# Fitting a helical minibinder to the loops of an RNA methyltransferase

A histidine sits on a loop of the target protein, with a proline and a lysine close by. Together they offer a binder two rings to lean on, a positive charge and partners for hydrogen bonds. The target is ribosomal RNA large subunit methyltransferase E from Candidatus Kentron sp. TC.

Target sequence: MRASNSNPYRTTSRRNDPFVKKAKEAGYRSRAAYKLLEIDQRDHLFRLGDTVVDLGAAPGGWSQVAKEKIGKKGLVIAIDMLPIKPIHGVVSLKGDMRDRRMQNQILELLAGDAARVVISDMAPNISGSSVLDQPKILHVAESAFEAGIRFLAPGGDFLVKVFQGEGFDAFVSTVRCSFTKTHIRKPKASRPSSREVYILGLGLSSNA

Starting 79-residue minibinder: HLTPEERREERRDFLEDRREDVSNQLAGVEILIIHFERLLKRAKAAGTKKALRDKIRTAKAKQKVVEGQLRRVEALLAQ

In silico complex, binder last:
């Protein structure tokens, strides 16, 4: 049985996922929140007073987590092509983060400051064919990286979803060239059979 | 079709959801103003100060608009 009759797109057994239920009970918009919570608990990604940019933020689960961790005086700027139902204390933009005009709007909100953390949990629509899906997934991650380094302060941190497969190692190498440390994280909230991983770049180098 | 009581319930639910959305937007604008004010305190260049003052003026104007939206929703809920 669906958790909400107003959601015509929920047709699968995903309703039985314990993280989906846990997210609903905790007020998170998606189970993805628990992936970010785990990474933050391990790597201490968020600090009080931080400025965070969330790329591809809808429906907003990661922005909810970020705002909680950075506190009342922290700034979250969330952007997605999809509308984001407003989140308390989060500044939302609707647009394509690859669009230069949209990136300039984010820079205007930063107002000469920079983000200490950029996060992205974006994925393209998945066809189910690895041949068709992997290039799209990798392109989205690369776009998030390229946009993210525009917003990041020197020494800032970057987190991006990606899938293992063709082109993955080259992308990891690209991140390693730009950051002091790079980790590959597999949250417990991710399905063990999924090739989904998260690349964490710590400390943006001044020559990135 | 909906009874009169069911229509009142739907109207109330809609207005409560809108009140929450507008309140959340207002909190976002307030954080943005604080962010710009903090940067203004640290700014040294006159051009940077002017740009930040302009951003604060624009954000405060948006704050007033969103506050008005909140007052309207709250007035409708009080009926």
């Amino acid at each position: 049985m669906r958790a909400s009759n107003s959601n015509p797109y929920r047709t699968t057994s995903r309703r039985n996922d314990p993280f989906v239920k846990k997210a609903k009970e905790a007020g998170y918009r998606s189970r993805a929140a628990y992936k970010l919570l785990e990474i933050d608990q391990r790597d201490h990604l968020f600090r009080l007073g931080d400025t965070v940019v969330d790329l591809g933020a809808a429906p907003g689960g990661w922005s909810q987590v970020a705002k909680e961790k950075i506190g009342k005086k922290g700034l979250v700027i969330a952007i997605d092509m999809l509308p984001i139902k407003p989140i308390h204390g989060v500044v939302s933009l609707k647009g394509d983060m690859r669009d230069r005009r949209m990136q300039n709007q984010i820079l205007e909100l930063l107002a000469g400051d920079a983000a200490r953390v950029v996060i992205s949990d974006m994925a393209p629509n998945i066809s189910g064919s690895s041949v068709l899906d992997q290039p799209k997934i990798l392109h989205v991650a690369e776009s998030a990286f390229e946009a993210g380094i525009r917003f990041l302060a020197p020494g800032g941190d970057f987190l991006v979803k990606v899938f293992q497969g063709e082109g993955f190692d080259a992308f990891v190498s690209t991140v390693r060239c730009s950051f002091t440390k790079t980790h590959i994280r597999k949250p417990k909230a991710s399905r063990p059979s999924s090739r989904e991983v998260y690349i964490l770049g710590l400390g943006l180098s001044s020559n990135a | 079709h909906l009874t009169p009581e069911e229509r009142r319930e739907e109207r109330r639910d809609f207005l409560e959801d809108r009140r929450e959305d507008v309140s959340n937007q207002l909190a976002g604008v307030e954080i943005l103003i604080i962010h710009f004010e903090r940067l203004l305190k640290r700014a040294k260049a006159a051009g940077t100060k002017k740009a930040l003052r302009d951003k604060i003026r624009t954000a405060k104007a948006k704050q007033k608009v969103v506050e008005g939206q909140l007052r309207r929703v709250e007035a409708l809920l009080a009926q």

Every structure and binding outcome here is a computational estimate, and none has been measured.

The binder's first helix runs from the target's K85–G89 loop to a patch around target L75, L109 and L110. From the second helix, binder K55 reaches target E108. Each candidate mutates the parent sequence, meaning the best design so far, and is compared with it. Residues belong to the binder unless marked as the target's.

## 1. What does D17E/A27E/G28A do?

Result: A large predicted gain makes this the parent sequence. E17 keeps the salt bridge to target K85 and now also rests against it. Where A27 simply touched target H88, E27 adds a hydrogen bond and reaches target G89. A28 puts a methyl group against target V91, which glycine hardly reached. Elsewhere, H35 gains a hydrogen bond to the target's L109 backbone, and I31 leaves target L75. No single mutation can claim the credit.

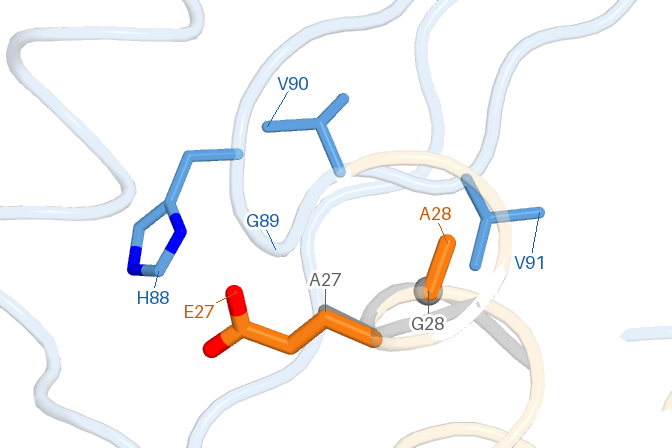
A27E and G28A beside target H88, G89, V90 and V91, with old side chains gray, new ones orange and target residues blue. These views use one predicted model apiece and draw its polar contacts as dashes; the text counts only contacts that most of the models share.

## 2. How does I31Q fare?

Result: The candidate ranks far lower and is dropped. I31 lies against target G89, in the middle of the interface, and with glutamine the binder cannot be placed reliably. A longer, flexible polar side chain may fit this spot poorly.

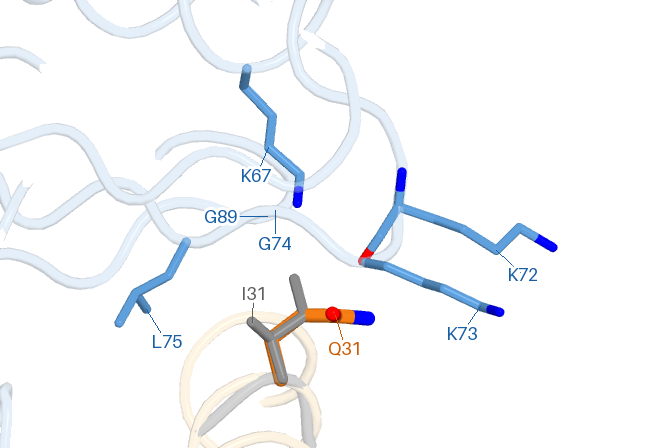
I31Q overlaid on the parent's pose, near target K67, L75 and G89.

## 3. What about E17R/L32V/H35S/K55M?

Result: It is predicted to bind much more weakly, so the parent sequence stays. No dependable binding arrangement emerges. The original residues supply salt bridges to target K85 and E108, nonpolar contact with target L109 and hydrogen bonds to the target backbone. Losing any of these could matter.

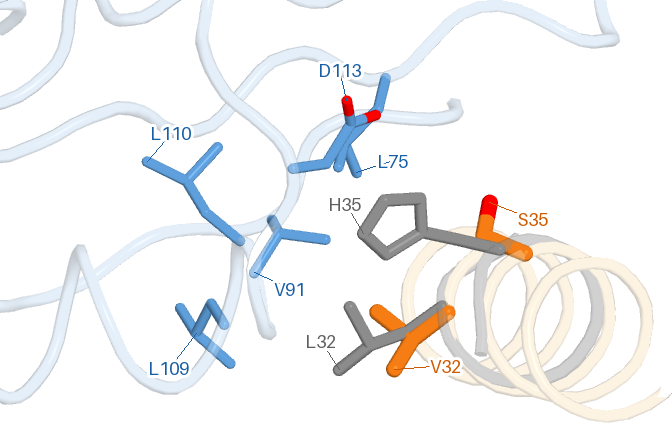
H35S and L32V overlaid on the parent's pose, near target L75, L109 and L110.

## 4. Does Q25E make a difference?

Result: It comes out ahead in the prediction and is carried forward. Glutamate touches target P86 just as glutamine did, while nearby E27 gains a hydrogen bond to the target's G89 backbone. The added negative charge may also suit the neighborhood of target K85, though no new salt bridge appears.

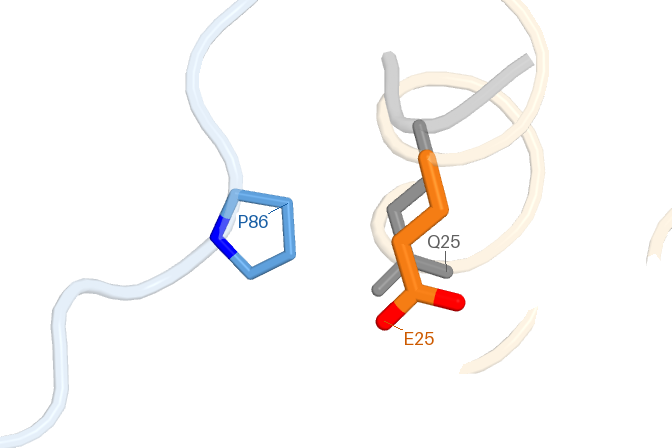
Q25E beside target P86.

## 5. Where does E17A/N24D/E27R land?

Result: This candidate ranks lower and is set aside. A17 gives up the salt bridge to target K85. D24 and R27 still lie against the loop, but without the hydrogen bonds to target P86, H88 and G89. Covering the loop seems to be worth less than pairing with its polar groups.

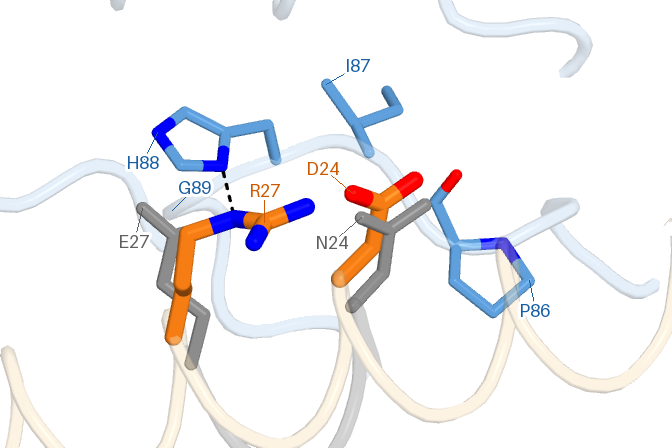
N24D and E27R along target P86, I87, H88 and G89.

## 6. What happens with H35D?

Result: The mutation is expected to hurt badly and is not kept. H35 nestles against target L75 and D113 and hydrogen-bonds to the backbone of target L109 and L110. With aspartate, the binder's position becomes uncertain. A short acid probably cannot replace the ring's packing, and it may repel target D113.

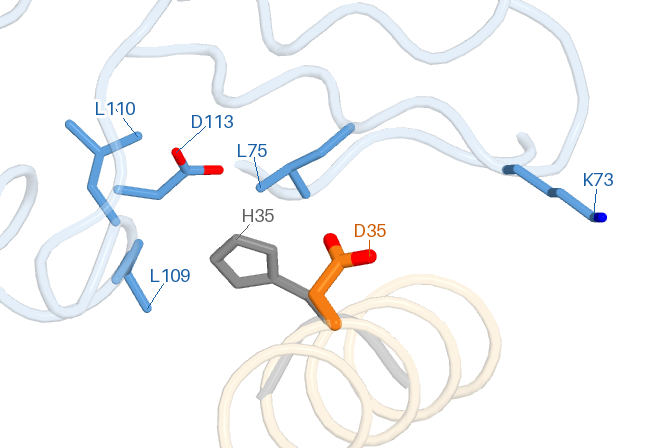
H35D overlaid on the parent's pose, near target L75, L109, L110 and D113.

## 7. How does H35F compare?

Result: It comes out behind in the prediction, leaving the parent sequence unchanged. Phenylalanine fits against target L75, L110 and D113, but its ring cannot make histidine's hydrogen bonds to the backbone. That suggests the site rewards a polar group as well as bulk.

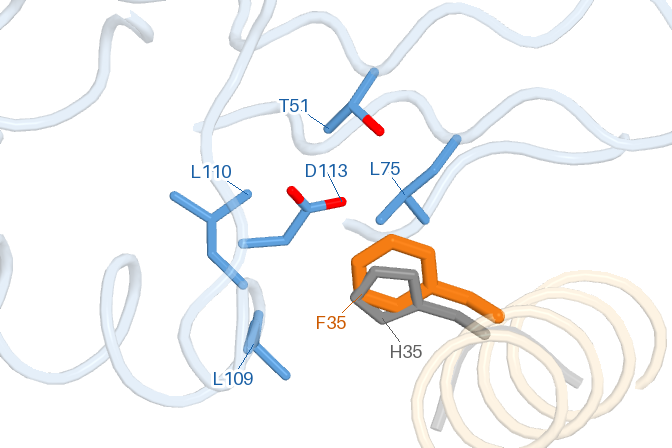
H35F among target T51, L75, L109, L110 and D113.

## 8. What does D21N/N24K/E25K/L32A do?

Result: The predicted loss is large, and the candidate is discarded. Its placement is unreliable, so the explanation rests on the parent. There, D21 pairs with target K85, N24 and E25 meet target P86, and L32 covers target V91 and L109. Removing two acids and adding two lysines plausibly repels target K85, while alanine offers less nonpolar surface.

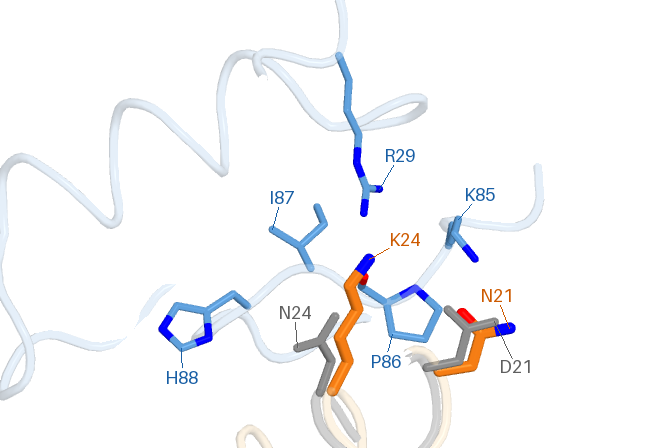
N24K and D21N overlaid on the parent's pose, near target K85, P86, I87 and H88.

## 9. How does N24V fare?

Result: It is predicted to bind far more weakly, so N24 stays. Valine still touches target P86 and H88, but loses the hydrogen bond to the target's P86 backbone and the contact with target I87. D21 and E25 also lose their packing against the loop. A new hydrogen bond from E20 to target H88 apparently cannot compensate. Asparagine's amide may hold this whole stretch in register.

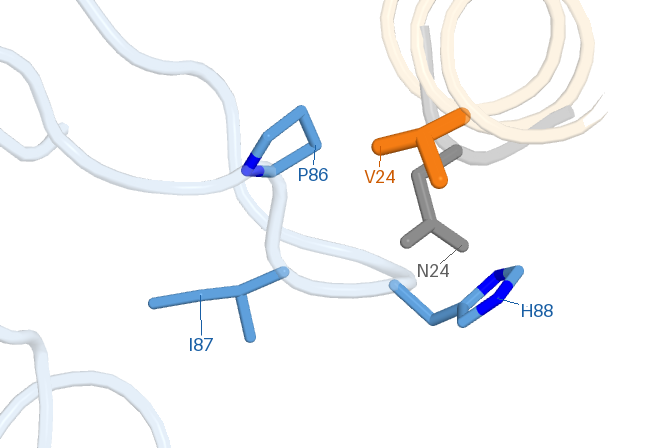
N24V beside target P86, I87 and H88.

## 10. What comes of E17P/D21K/E27D/L52F?

Result: The candidate falls far behind in the prediction and is dropped. The modelled complex is too uncertain to interpret. Both acids that pair with target K85 are gone, proline may disturb the helix, and aspartate may be too short to reach target H88. L52 only grazes target A111 in the parent, so its role is unclear.

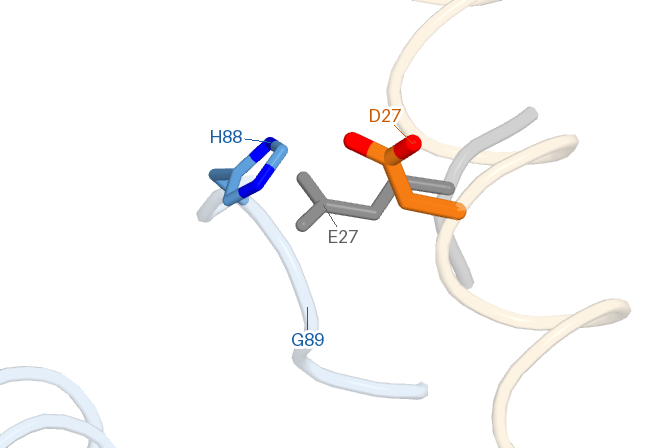
E27D near target H88 and G89.

## 11. Where does E25F/E27N/H35V/L52V land?

Result: It ranks far lower, and the parent sequence stands. Again no trustworthy arrangement appears. The mutations remove the acids beside target P86 and H88 and the hydrogen-bonding ring beside target L110, and they trim the peripheral L52. Their effects cannot be separated.

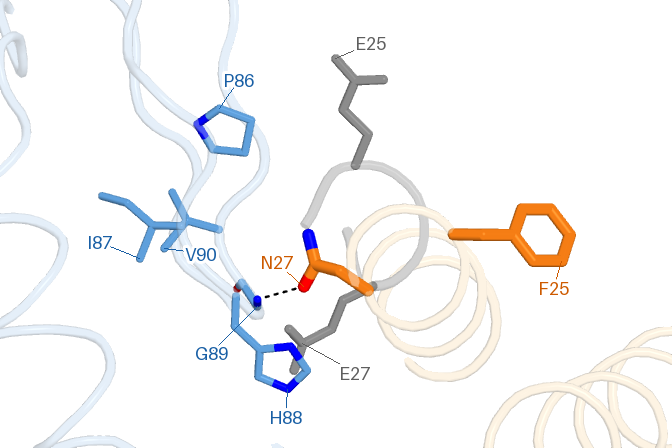
E27N and E25F along the target loop from P86 to V90.

## 12. What about F14R/I31T/H35Y/A61T?

Result: It is predicted to bind more tightly, and all four mutations join the parent sequence. Y35 lies against target L75 and L110 and keeps a hydrogen bond to the latter's backbone, though histidine's contacts with target L109 and D113 go. T31, branched like isoleucine, stays on target L75 but leaves target G89. Elsewhere, R42 gains a salt bridge to target D113, and E27 loses its bond to target G89. Neither R14 nor T61 holds a steady contact, so positions 31 and 35 are the likelier contributors, but neither mutation is tested alone.

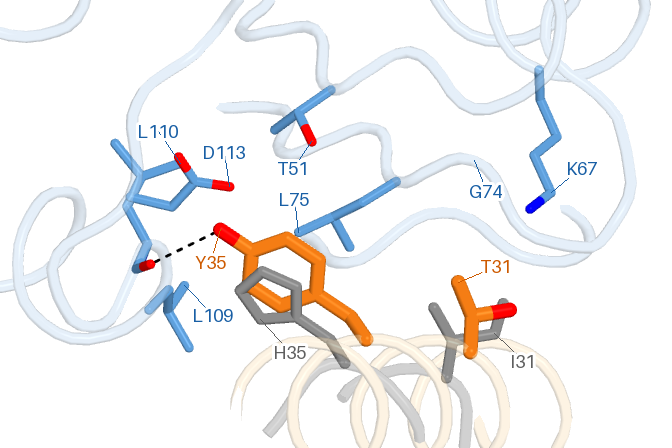
H35Y and I31T near target K67, L75, L109, L110 and D113.

## 13. What happens with P4R/F36Y/K62R?

Result: The prediction is about level, so the parent sequence stays. Y36 retains phenylalanine's contact with target A111 and adds packing and a backbone hydrogen bond at target L109. Meanwhile, I34 meets target K73 and L39 slips off target A111. Positions 4 and 62 do not steadily engage the target. The contacts do not explain why the additions bring no predicted gain.

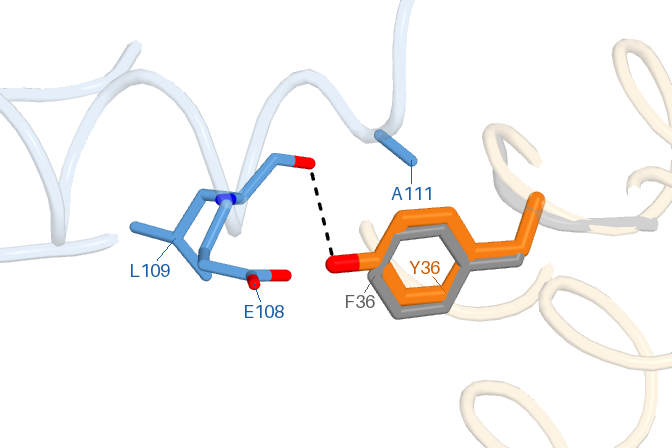
F36Y beside target E108, L109 and A111.

## 14. What does K62R do alone?

Result: It ranks about the same and is not adopted. The swap preserves a positive charge on the second helix, where neither side chain makes lasting contact with the target. L32 picks up a contact with target V91, to no evident effect.

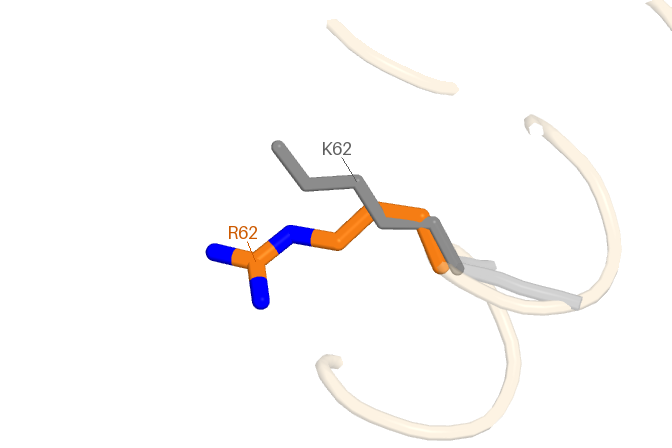
K62R, with no target residue close enough to draw.

## 15. How does A28G/T31S/Y35F/L39K compare?

Result: The combination is expected to hurt greatly and is not kept. Glycine removes the methyl group resting on target G89, V90 and V91, and F35 lacks the hydrogen bond to target L110. S31 does form hydrogen bonds to target K67 and G89, but leaves target L75. K39 gains a salt bridge to target D113 as R42 loses its own. The new polar contacts seem unable to offset these losses.

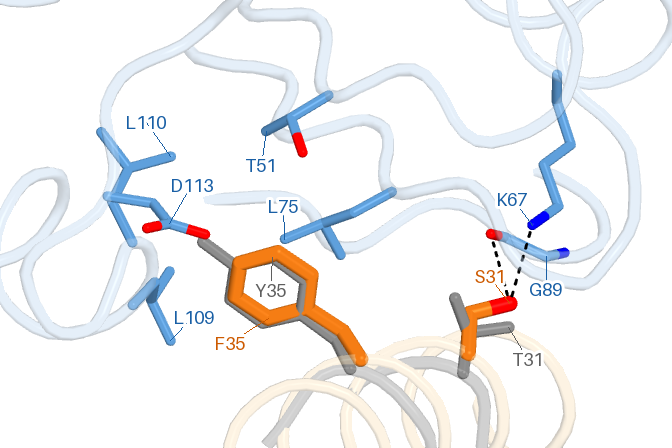
Y35F and T31S near target K67, L75, G89 and L110.

## What this target wants

The best design is candidate 12, which ranks far above the start and carries F14R/D17E/Q25E/A27E/G28A/I31T/H35Y/A61T.

Final sequence: HLTPEERREERRDRLEERREDVSNELEAVETLIIYFERLLKRAKAAGTKKALRDKIRTAKTKQKVVEGQLRRVEALLAQ

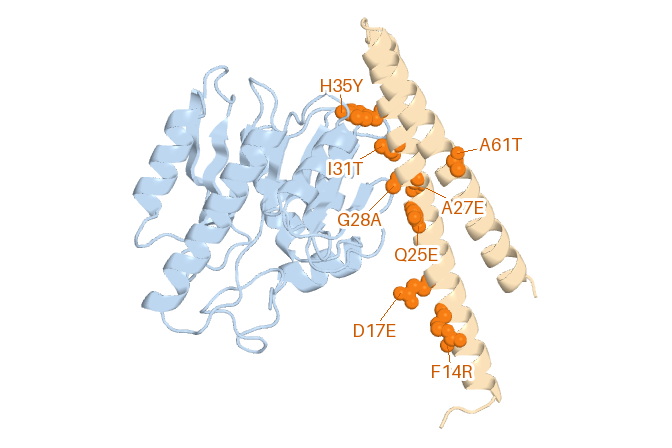
The final complex, with the target pale blue, the binder pale orange and side chains that differ from the start as orange spheres.

Along the histidine loop, the predictions favor acids at binder positions 17 and 21 for target K85, glutamate at 25, and glutamate at 27 for target H88. They also favor asparagine at 24, bonded to the target's P86 backbone. Of these, only positions 24 and 25 are supported by single mutations.

Further along the helix, the favored design has alanine at 28, a compact branched residue at 31 and leucine at 32. Position 35 does best with a ring that can also hydrogen-bond to the target's L110 backbone, as histidine and tyrosine do. F36 and L39 cover target A111, while R42 and K55 pair with target D113 and E108, respectively.

The predictions argue against valine at 24, glutamine at 31, and aspartate or phenylalanine at 35. Positive charges facing the target's K85–H88 stretch also fare poorly, although they appear only alongside other mutations.